The binder covered a largely hydrophobic surface of its target, a SAM-dependent methyltransferase from Gammaproteobacteria: the N-terminal tail, an exposed strand edge and a neighboring helix.

Target sequence: MPDNAVDSIFCMRLLHHIGEPAHRLAILKEFARVSRDSVIISLWVDGNFKAWKRKRQERNRGQKDYQNRFVLPVATVEEEFRQAGFRIQEQLDFLPLYAMWRVYVLRKR

Starting design, a 63-residue minibinder: MLYFNIYLIFSDGTVFRVRFPYSAEKLELLDFTDEELKSAGRGGSRLTTIFVEASYDDDDDDD

Predicted structure:
């Protein structure tokens, strides 16, 4: 798919399923290459009650060998956005301080 | 099983969906050829938007 092939990319409910930072960054760099203008992302971030509750529950489980959903550190994902070539135009929390869902509006620098 | 869905959205309103299982070994989500894009759209339409999401077979309780 060529550079700047589309006006916008929406990536919803996806990145928190990917535990490896390098894998998330590769996807983000592909979005930055293909989008002409904006990328909108929804994902789970930490720093809220539901994230604290989920991390506590995960620690108390007897088996943790397989995990397919990750509560991502805010600082980590925002650095990944920057490394991929984005600036954060806006961030929107569903229920601030309570819910894990955040939406980022990213623009190319 | 975790699946990624990719929706190619064209200027004439055509939507083409590709669905595949997540693999750590295949991270190039937007690897479409010119031939695939021509097959997904109409000859006069332009690809405008890509929508990407993850889902499970039964849409687990993600809230």
């Amino acid at each position: 798919m060529p550079d700047n092939a589309v006006d916008s990319i929406f990536c919803m409910r996806l990145l928190h399923h990917i535990g490896e930072p390098a894998h998330r960054l590769a996807i983000l760099k592909e979005f930055a290459r293909v989008s002409r203008d904006s990328v909108i992302i929804s994902l789970w971030v930490d720093g809220n009650f539901k994230a604290w509750k989920r991390k506590r529950q995960e620690r108390n489980r007897g088996q943790k060998d397989y995990q397919n959903r990750f509560v991502l550190p805010v600082a980590t994902v925002e650095e990944e956005f920057r490394q991929a070539g984005f600036r954060i135009q806006e961030q929107l929390d569903f229920l601030p301080l309570y819910a894990m869902w955040r939406v980022y509006v990213l623009r190319k620098r | 099983m975790l699946y990624f869905n990719i929706y190619l959205i064209f200027s004439d309103g055509t939507v083409f969906r590709v669905r595949f299982p997540y693999s750590a070994e295949k991270l190039e989500l937007l690897d479409f050829t010119d031939e695939e894009l021509k097959s997904a759209g109409r000859g006069g339409s332009r690809l405008t938007t890509i929508f990407v999401e993850a889902s499970y077979d039964d849409d687990d309780d993600d809230d």

The binder's third strand paired with the target's backbone from D7 to M12. A binder loop carrying L27, L29, L30 and F32 lay along target helix residues H23 to V34 and reached target M1. All structures and binding outcomes here came from computation, and none were measured. Every mutation was in the binder, and the starting design served as the first running best.

## Round 1

Binding under T49V, A54Q and Y56D was predicted to be severely impaired. No reliable complex emerged. All three sites were on the pairing strand, where T49 had rested on target F10, A54 on target L14, and Y56 had hydrogen-bonded to target H17 and N68. Aspartate lacks tyrosine's reach and ring surface, a possible contributor. The start remained the running best.

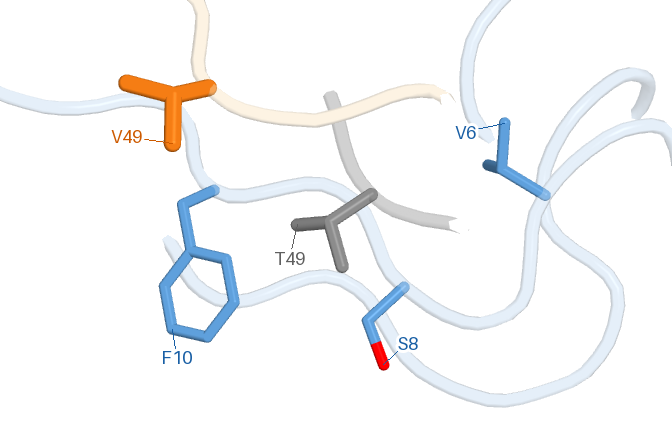
T49V laid onto the earlier pose near target V6, S8 and F10, with the old side chain gray, the new one orange and target residues blue. Here and below, any dashes link polar atoms that lie close in one sampled model; the description keeps to bonds found in a majority of the models.

## Round 2

The takeaway for F20P, E28D, L29P and D31N was that predicted binding held about steady. Proline 29 kept leucine's nonpolar contact with target I27 and F31. The backbone hydrogen bonds from binder positions 29 and 30 to target E30 both disappeared, suggesting that they were dispensable here. The other mutated sites had little or no target contact. The set was not kept.

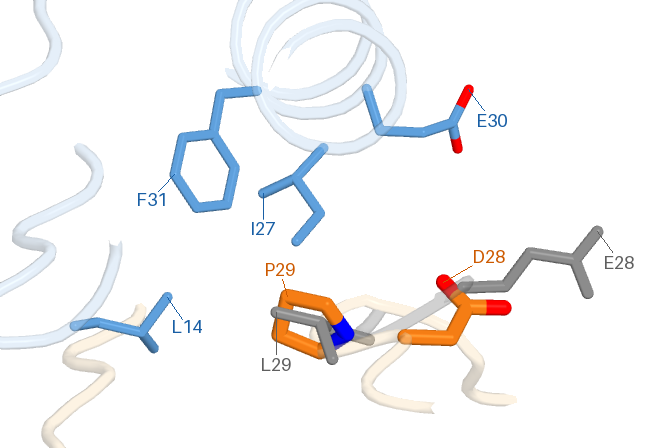
L29P and E28D with target L14, I27, E30 and F31.

## Round 3

The effect of Y22L, F51L and A54Y on modelled binding was detrimental. Position 22 lost only a glancing contact, but leucine 51 reached just target F10, where phenylalanine had also covered M12. Tyrosine 54 traded target L14 for R13 and H17 and added backbone hydrogen bonds, while binder L2 left target H17. The new contacts apparently did not repay the losses, and the start was retained.

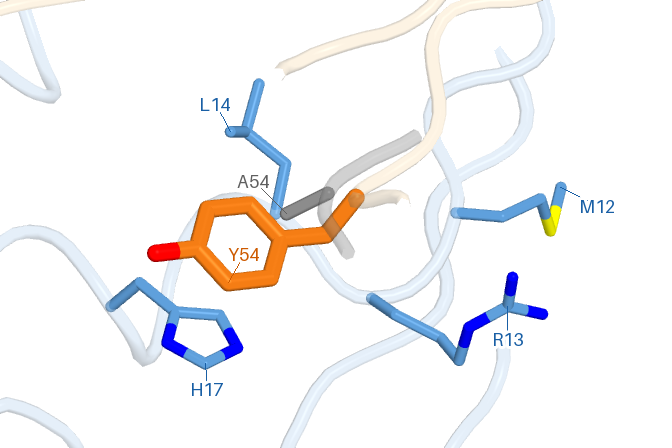
A54Y with target M12, R13, L14 and H17.

## Round 4

With L37I, L47K, V52L and E53R, the binder was predicted to bind far less tightly. The complex could not be placed with confidence. Binder L37 and L47 had covered target M1 and V6, V52 had paired with the backbone of target F10 and M12, and E53 had only grazed the target. Lysine's charge may have suited V6 poorly, though no single cause was isolated. The set was dropped.

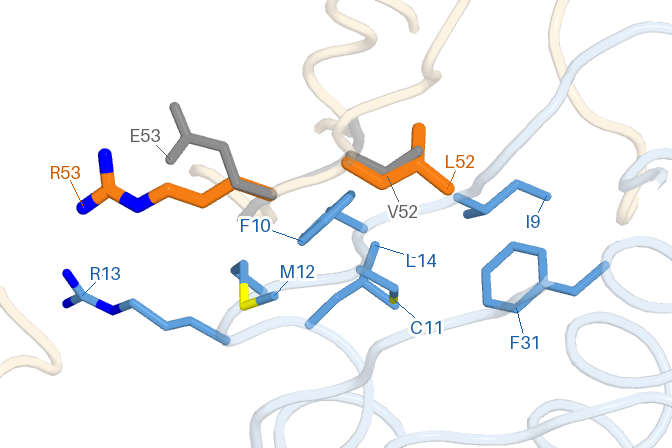
V52L and E53R with target residues I9 through L14 and F31.

## Round 5

When Y22H, L47F and F51W were made, computed binding stayed about where it was. Histidine 22 hydrogen-bonded to the backbone of target H17, phenylalanine 47 covered target M1 as well as V6, and tryptophan 51 still spanned target F10 and M12. Binder L29, meanwhile, lost target I27. Large aromatics seemed acceptable at 47 and 51, but the running best did not change.

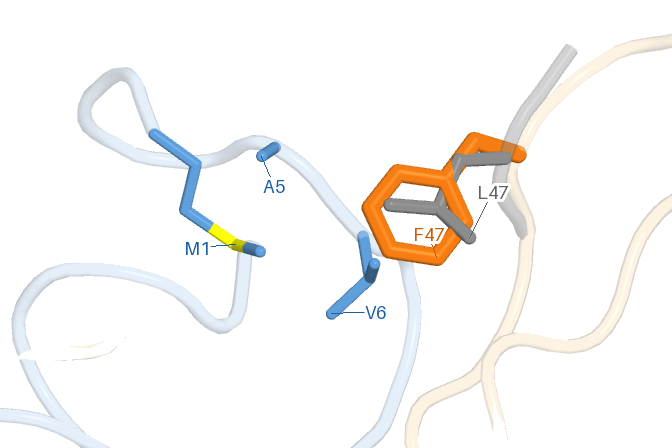
L47F with target M1, A5 and V6.

## Round 6

Grafting L2N, L29Y, L30H and A54I onto the running best greatly loosened its predicted grip. No dependable binding mode was found. The three leucines had supplied nonpolar surface: L2 to target H17, L29 to target I27 and F31, and L30 to target E30, F31 and V34. More polar replacements plausibly fitted badly, and isoleucine added bulk where A54 had met target L14. None was kept.

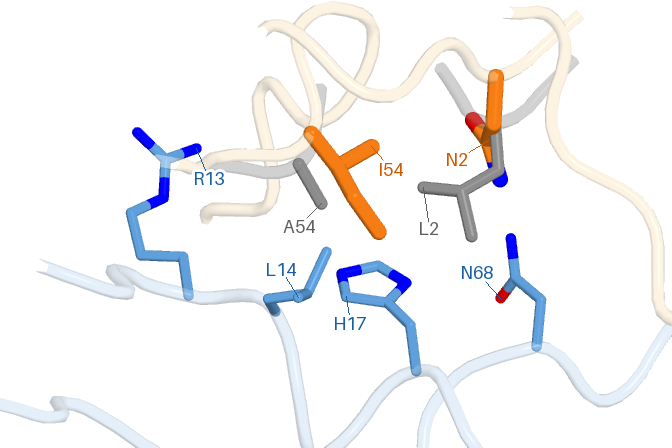
A54I and L2N with target R13, L14, H17 and N68.

## Round 7

Binding under L27Q, V52M, A54Y and D60Y was predicted to be impaired. Glutamine 27 gave up leucine's contact with target H23, and tyrosine 60 found no partner. Methionine 52 kept the strand pairing and reached further, to target C11 and F31, while tyrosine 54 touched target L14 and H17. As in round 3, tyrosine there coincided with binder L2 leaving target H17, perhaps through crowding. The start stayed.

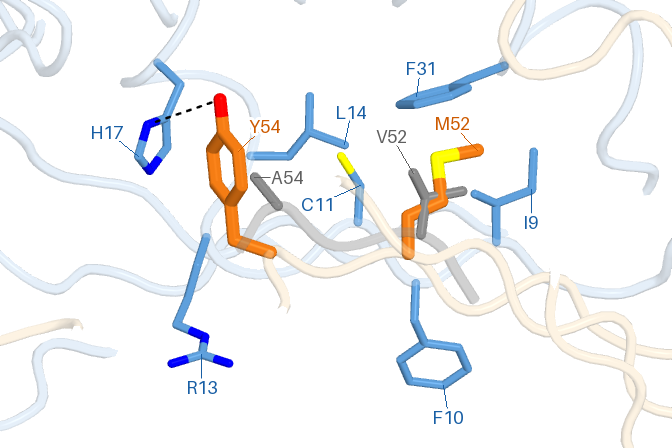
V52M and A54Y with target I9, F10, C11, L14, H17 and F31.

## Round 8

For E25P, F32L, G41L and L47P, the takeaway was that predicted binding deteriorated. Positions 25 and 41 stayed clear of the target, and proline 47 still met target V6. Leucine 32 lost both the side-chain contact and the backbone hydrogen bond that phenylalanine had made with target M1, and binder L37 also let go of it. Although binder L30 took up a backbone bond to that methionine, its poorer coverage was a plausible cost. The set was discarded.

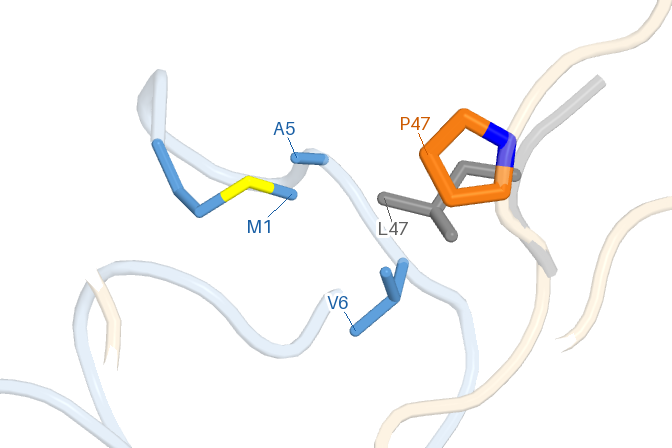
L47P with target M1, A5 and V6.

## Round 9

The predicted effect of F4R, R46W, T48M and F51L was strongly detrimental. The variant had no trustworthy docked structure. Binder F4 had lain against target L14, F51 across target F10 and M12, and T48 had paired with the backbone of target D7. Removing two aromatic rings may have outweighed any relief from taking binder R46 away from the like charge of target R36. The running best was unchanged.

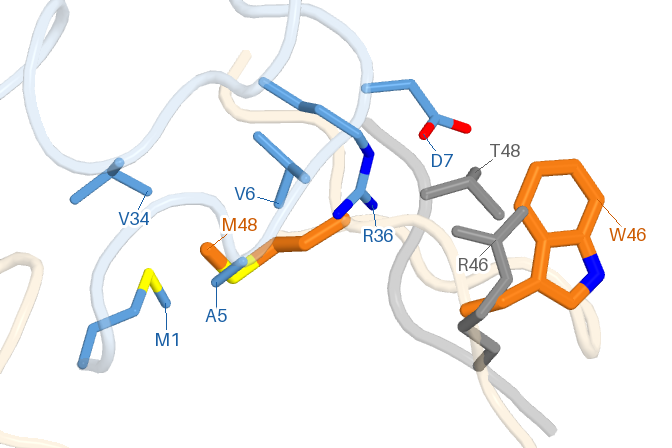
T48M and R46W laid onto the earlier pose near target M1, V6, D7, V34 and R36.

## Round 10

With F20R, E53T and D63Q, the binder appeared in the model to bind more tightly. Threonine 53 hydrogen-bonded to the backbone of target M12, which glutamate had only brushed, and binder I50 gained contact with target I9. Threonine favors strands, and its short side chain holds a hydroxyl close to the neighboring backbone. It was the likeliest contributor, since R20 and Q63 had no lasting target contact, but it was not tested alone. This variant became the running best.

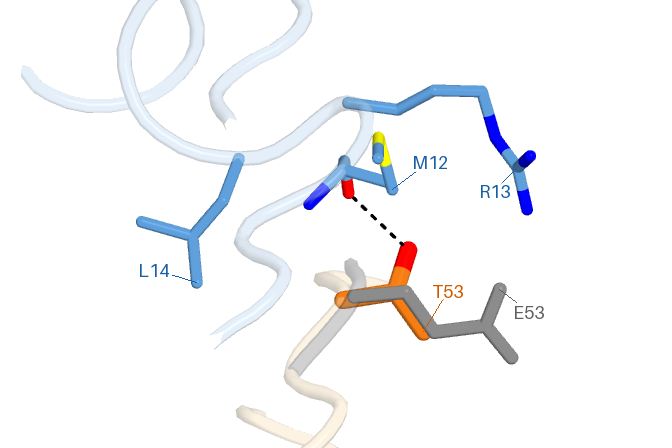
E53T with target M12, R13 and L14.

## Round 11

When A24V, L37F, T53N and A54I were introduced, predicted binding went down sharply. Valine 24 gained contact with target H23, phenylalanine 37 kept target M1, and isoleucine 54 met target L14 and H17, as alanine did in the running best. However, asparagine 53 lost the hydrogen bond to target M12, so polarity alone seemed insufficient there. Binder L2 again left target H17 as position 54 grew. The round 10 design stayed.

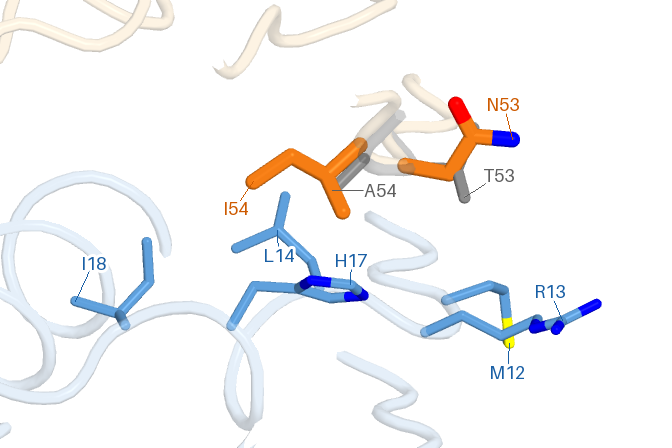
A54I and T53N with target M12, R13, L14, H17 and I18.

## Round 12

Grafting on L27V, L47H and Q63L loosened the modelled grip considerably. Valine 27 kept target H23 and exchanged target A26 for I27, while leucine 63 found target F94. Histidine 47 abandoned target V6 and only skimmed D7 and R36. Losing that hydrophobic contact was the most visible cost, though it may not explain so large a drop. The mutations were not carried forward.

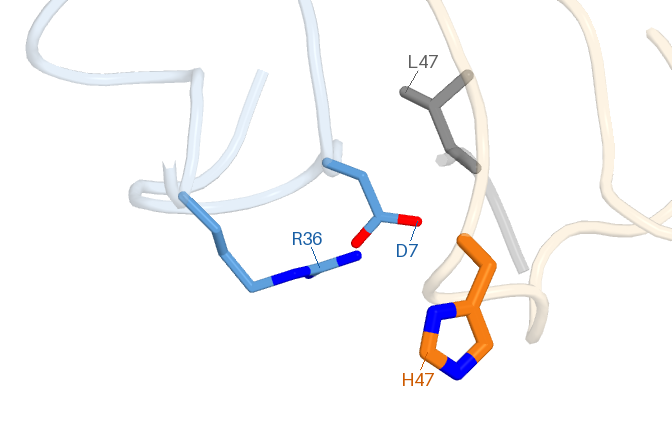
L47H, with the old binder laid onto the new pose, near target D7 and R36.

## Round 13

Binding under V18A, E28A, G41N and D58G was predicted to be improved. Position 28 grazed target E30 before and after, and the other sites stayed away from the target, so the contacts did not explain the gain. Removing a negative charge near that glutamate might have helped, as might changes within the binder's own fold. All four were kept in the new running best.

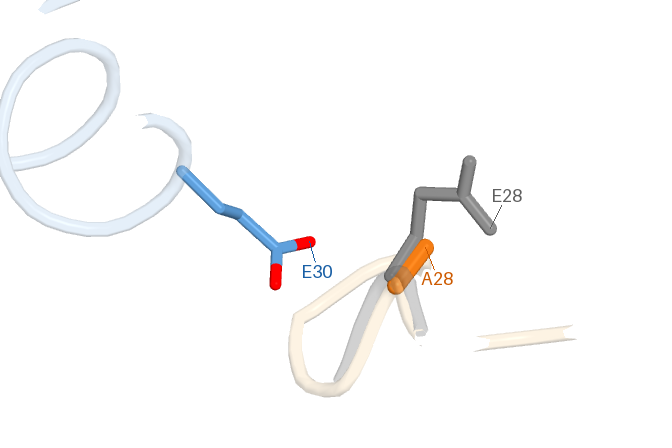
E28A with target E30.

## Round 14

The takeaway for A28I, D31E and R46A was a decline in predicted binding. In the running best, binder R46 formed a salt bridge with target D7 despite lying near target R36, and alanine removed both interactions. The attraction may have been worth more than the repulsion cost. Positions 28 and 31 also lost their faint contacts, and the loop's backbone bonds to target E30 vanished. The round 13 design stayed.

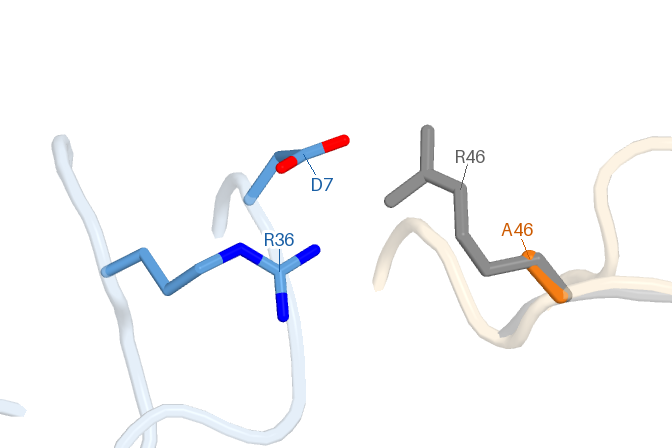
R46A with target D7 and R36.

## Round 15

The effect of A24P, L29D, F32P and F51V on computed binding was very unfavorable. Aspartate 29 lost target I27 and put a negative charge near target E30, while binder L30 slipped off target E30 and V34. Proline 32, lacking an amide hydrogen, still touched target M1 but lost its backbone bond. Valine 51, like leucine earlier, fell short of target M12. Proline 24's contact with target H23 apparently could not compensate, and the set was dropped.

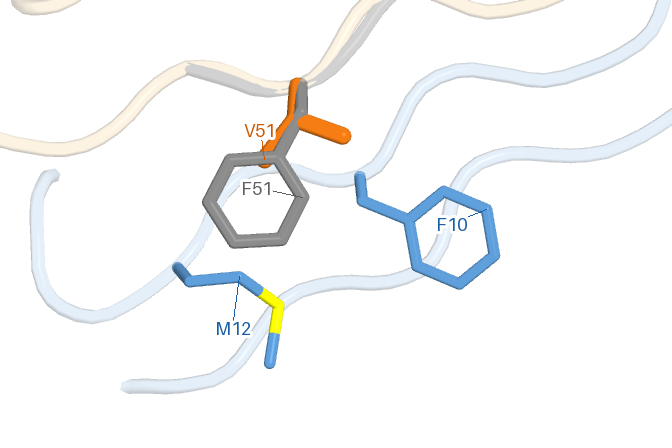
F51V with target F10 and M12.

## Round 16

With L29Q, L30M, L37T and R46K, the binder was expected to bind much less tightly. Glutamine 29 lost target I27, methionine 30 lost target V34, and threonine 37 lost target M1, thinning the hydrophobic cover on both helix and tail. Lysine 46 remained near target R36 without bridging to D7, seemingly keeping arginine's drawback without its benefit. Nothing was retained.

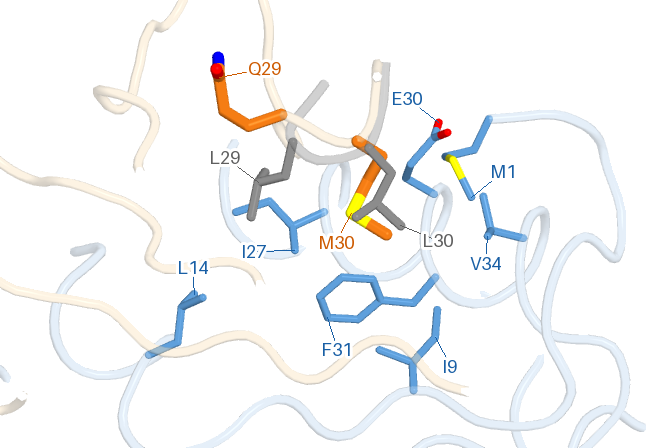
L30M and L29Q with target M1, I27, E30, F31 and V34.

## Round 17

When F4Y, D31N and T53E were made, predicted binding went down. Tyrosine 4 kept target L14 but lost I18, and asparagine 31 remained peripheral. Restoring glutamate at 53 removed the hydrogen bond to target M12, and binder I50 lost target I9. This reversed the contact gains of round 10, supporting a role for threonine. The running best stood.

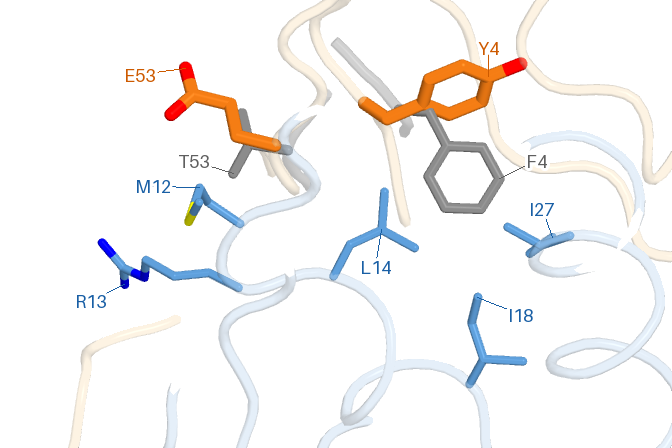
F4Y and T53E with target M12, R13, L14, I18 and I27.

## Round 18

Grafting A28P, L47V, T53E and Q63D onto the running best greatly weakened its predicted grip. Valine 47 still touched target V6, and positions 28 and 63 made only marginal contacts. Glutamate 53 again lacked the hydrogen bond to target M12, while binder L29 and L30 gained contacts with target F31 and M1. These changes did not fully account for the size of the loss, and the set was not kept.

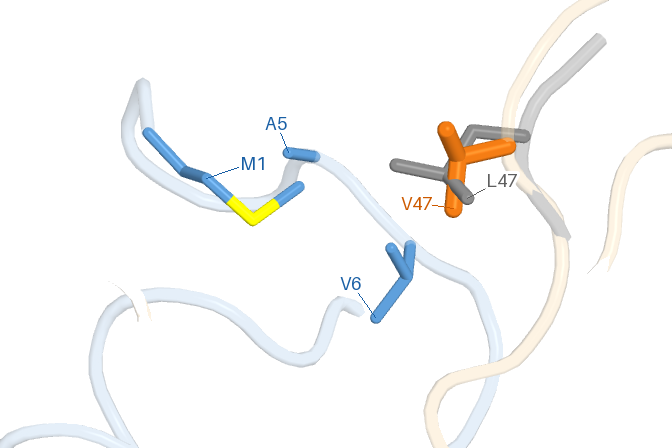
L47V with target M1, A5 and V6.

## What the target wanted

The best design overall came from round 13. It carried V18A, F20R, E28A, G41N, E53T, D58G and D63Q, and was predicted to bind far better than the start, with a confidently modelled interface.

Final design: MLYFNIYLIFSDGTVFRARRPYSAEKLALLDFTDEELKSANRGGSRLTTIFVTASYDGDDDDQ

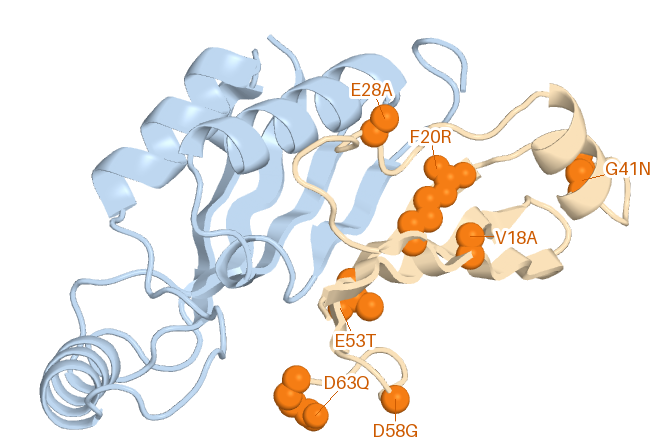
The whole final complex, with the target pale blue, the binder pale orange and the side chains that differ from the start shown as orange spheres.

Because mutations always came in groups, the preferences at single positions were inferences. The predictions favored a binder strand paired with target D7 to M12 through T48, I50 and V52. Along it, they favored a large aromatic at 51 to span target F10 and M12, threonine at 53 to bond to the target backbone, and a small alanine at 54 beside target L14 and H17. Binder L2, F4 and Y56 completed the cover over target L14, H17 and I18.

On the target's helix, the predictions favored leucines at binder 27, 29 and 30, with proline tolerated at 29. Around target M1 and V6, they favored binder F32, L37 and either leucine or phenylalanine at 47, with arginine at 46 to reach target D7. They disfavored polar or charged replacements at these hydrophobic sites, smaller side chains at 47 or 51, added bulk at 54, and giving up threonine at 53.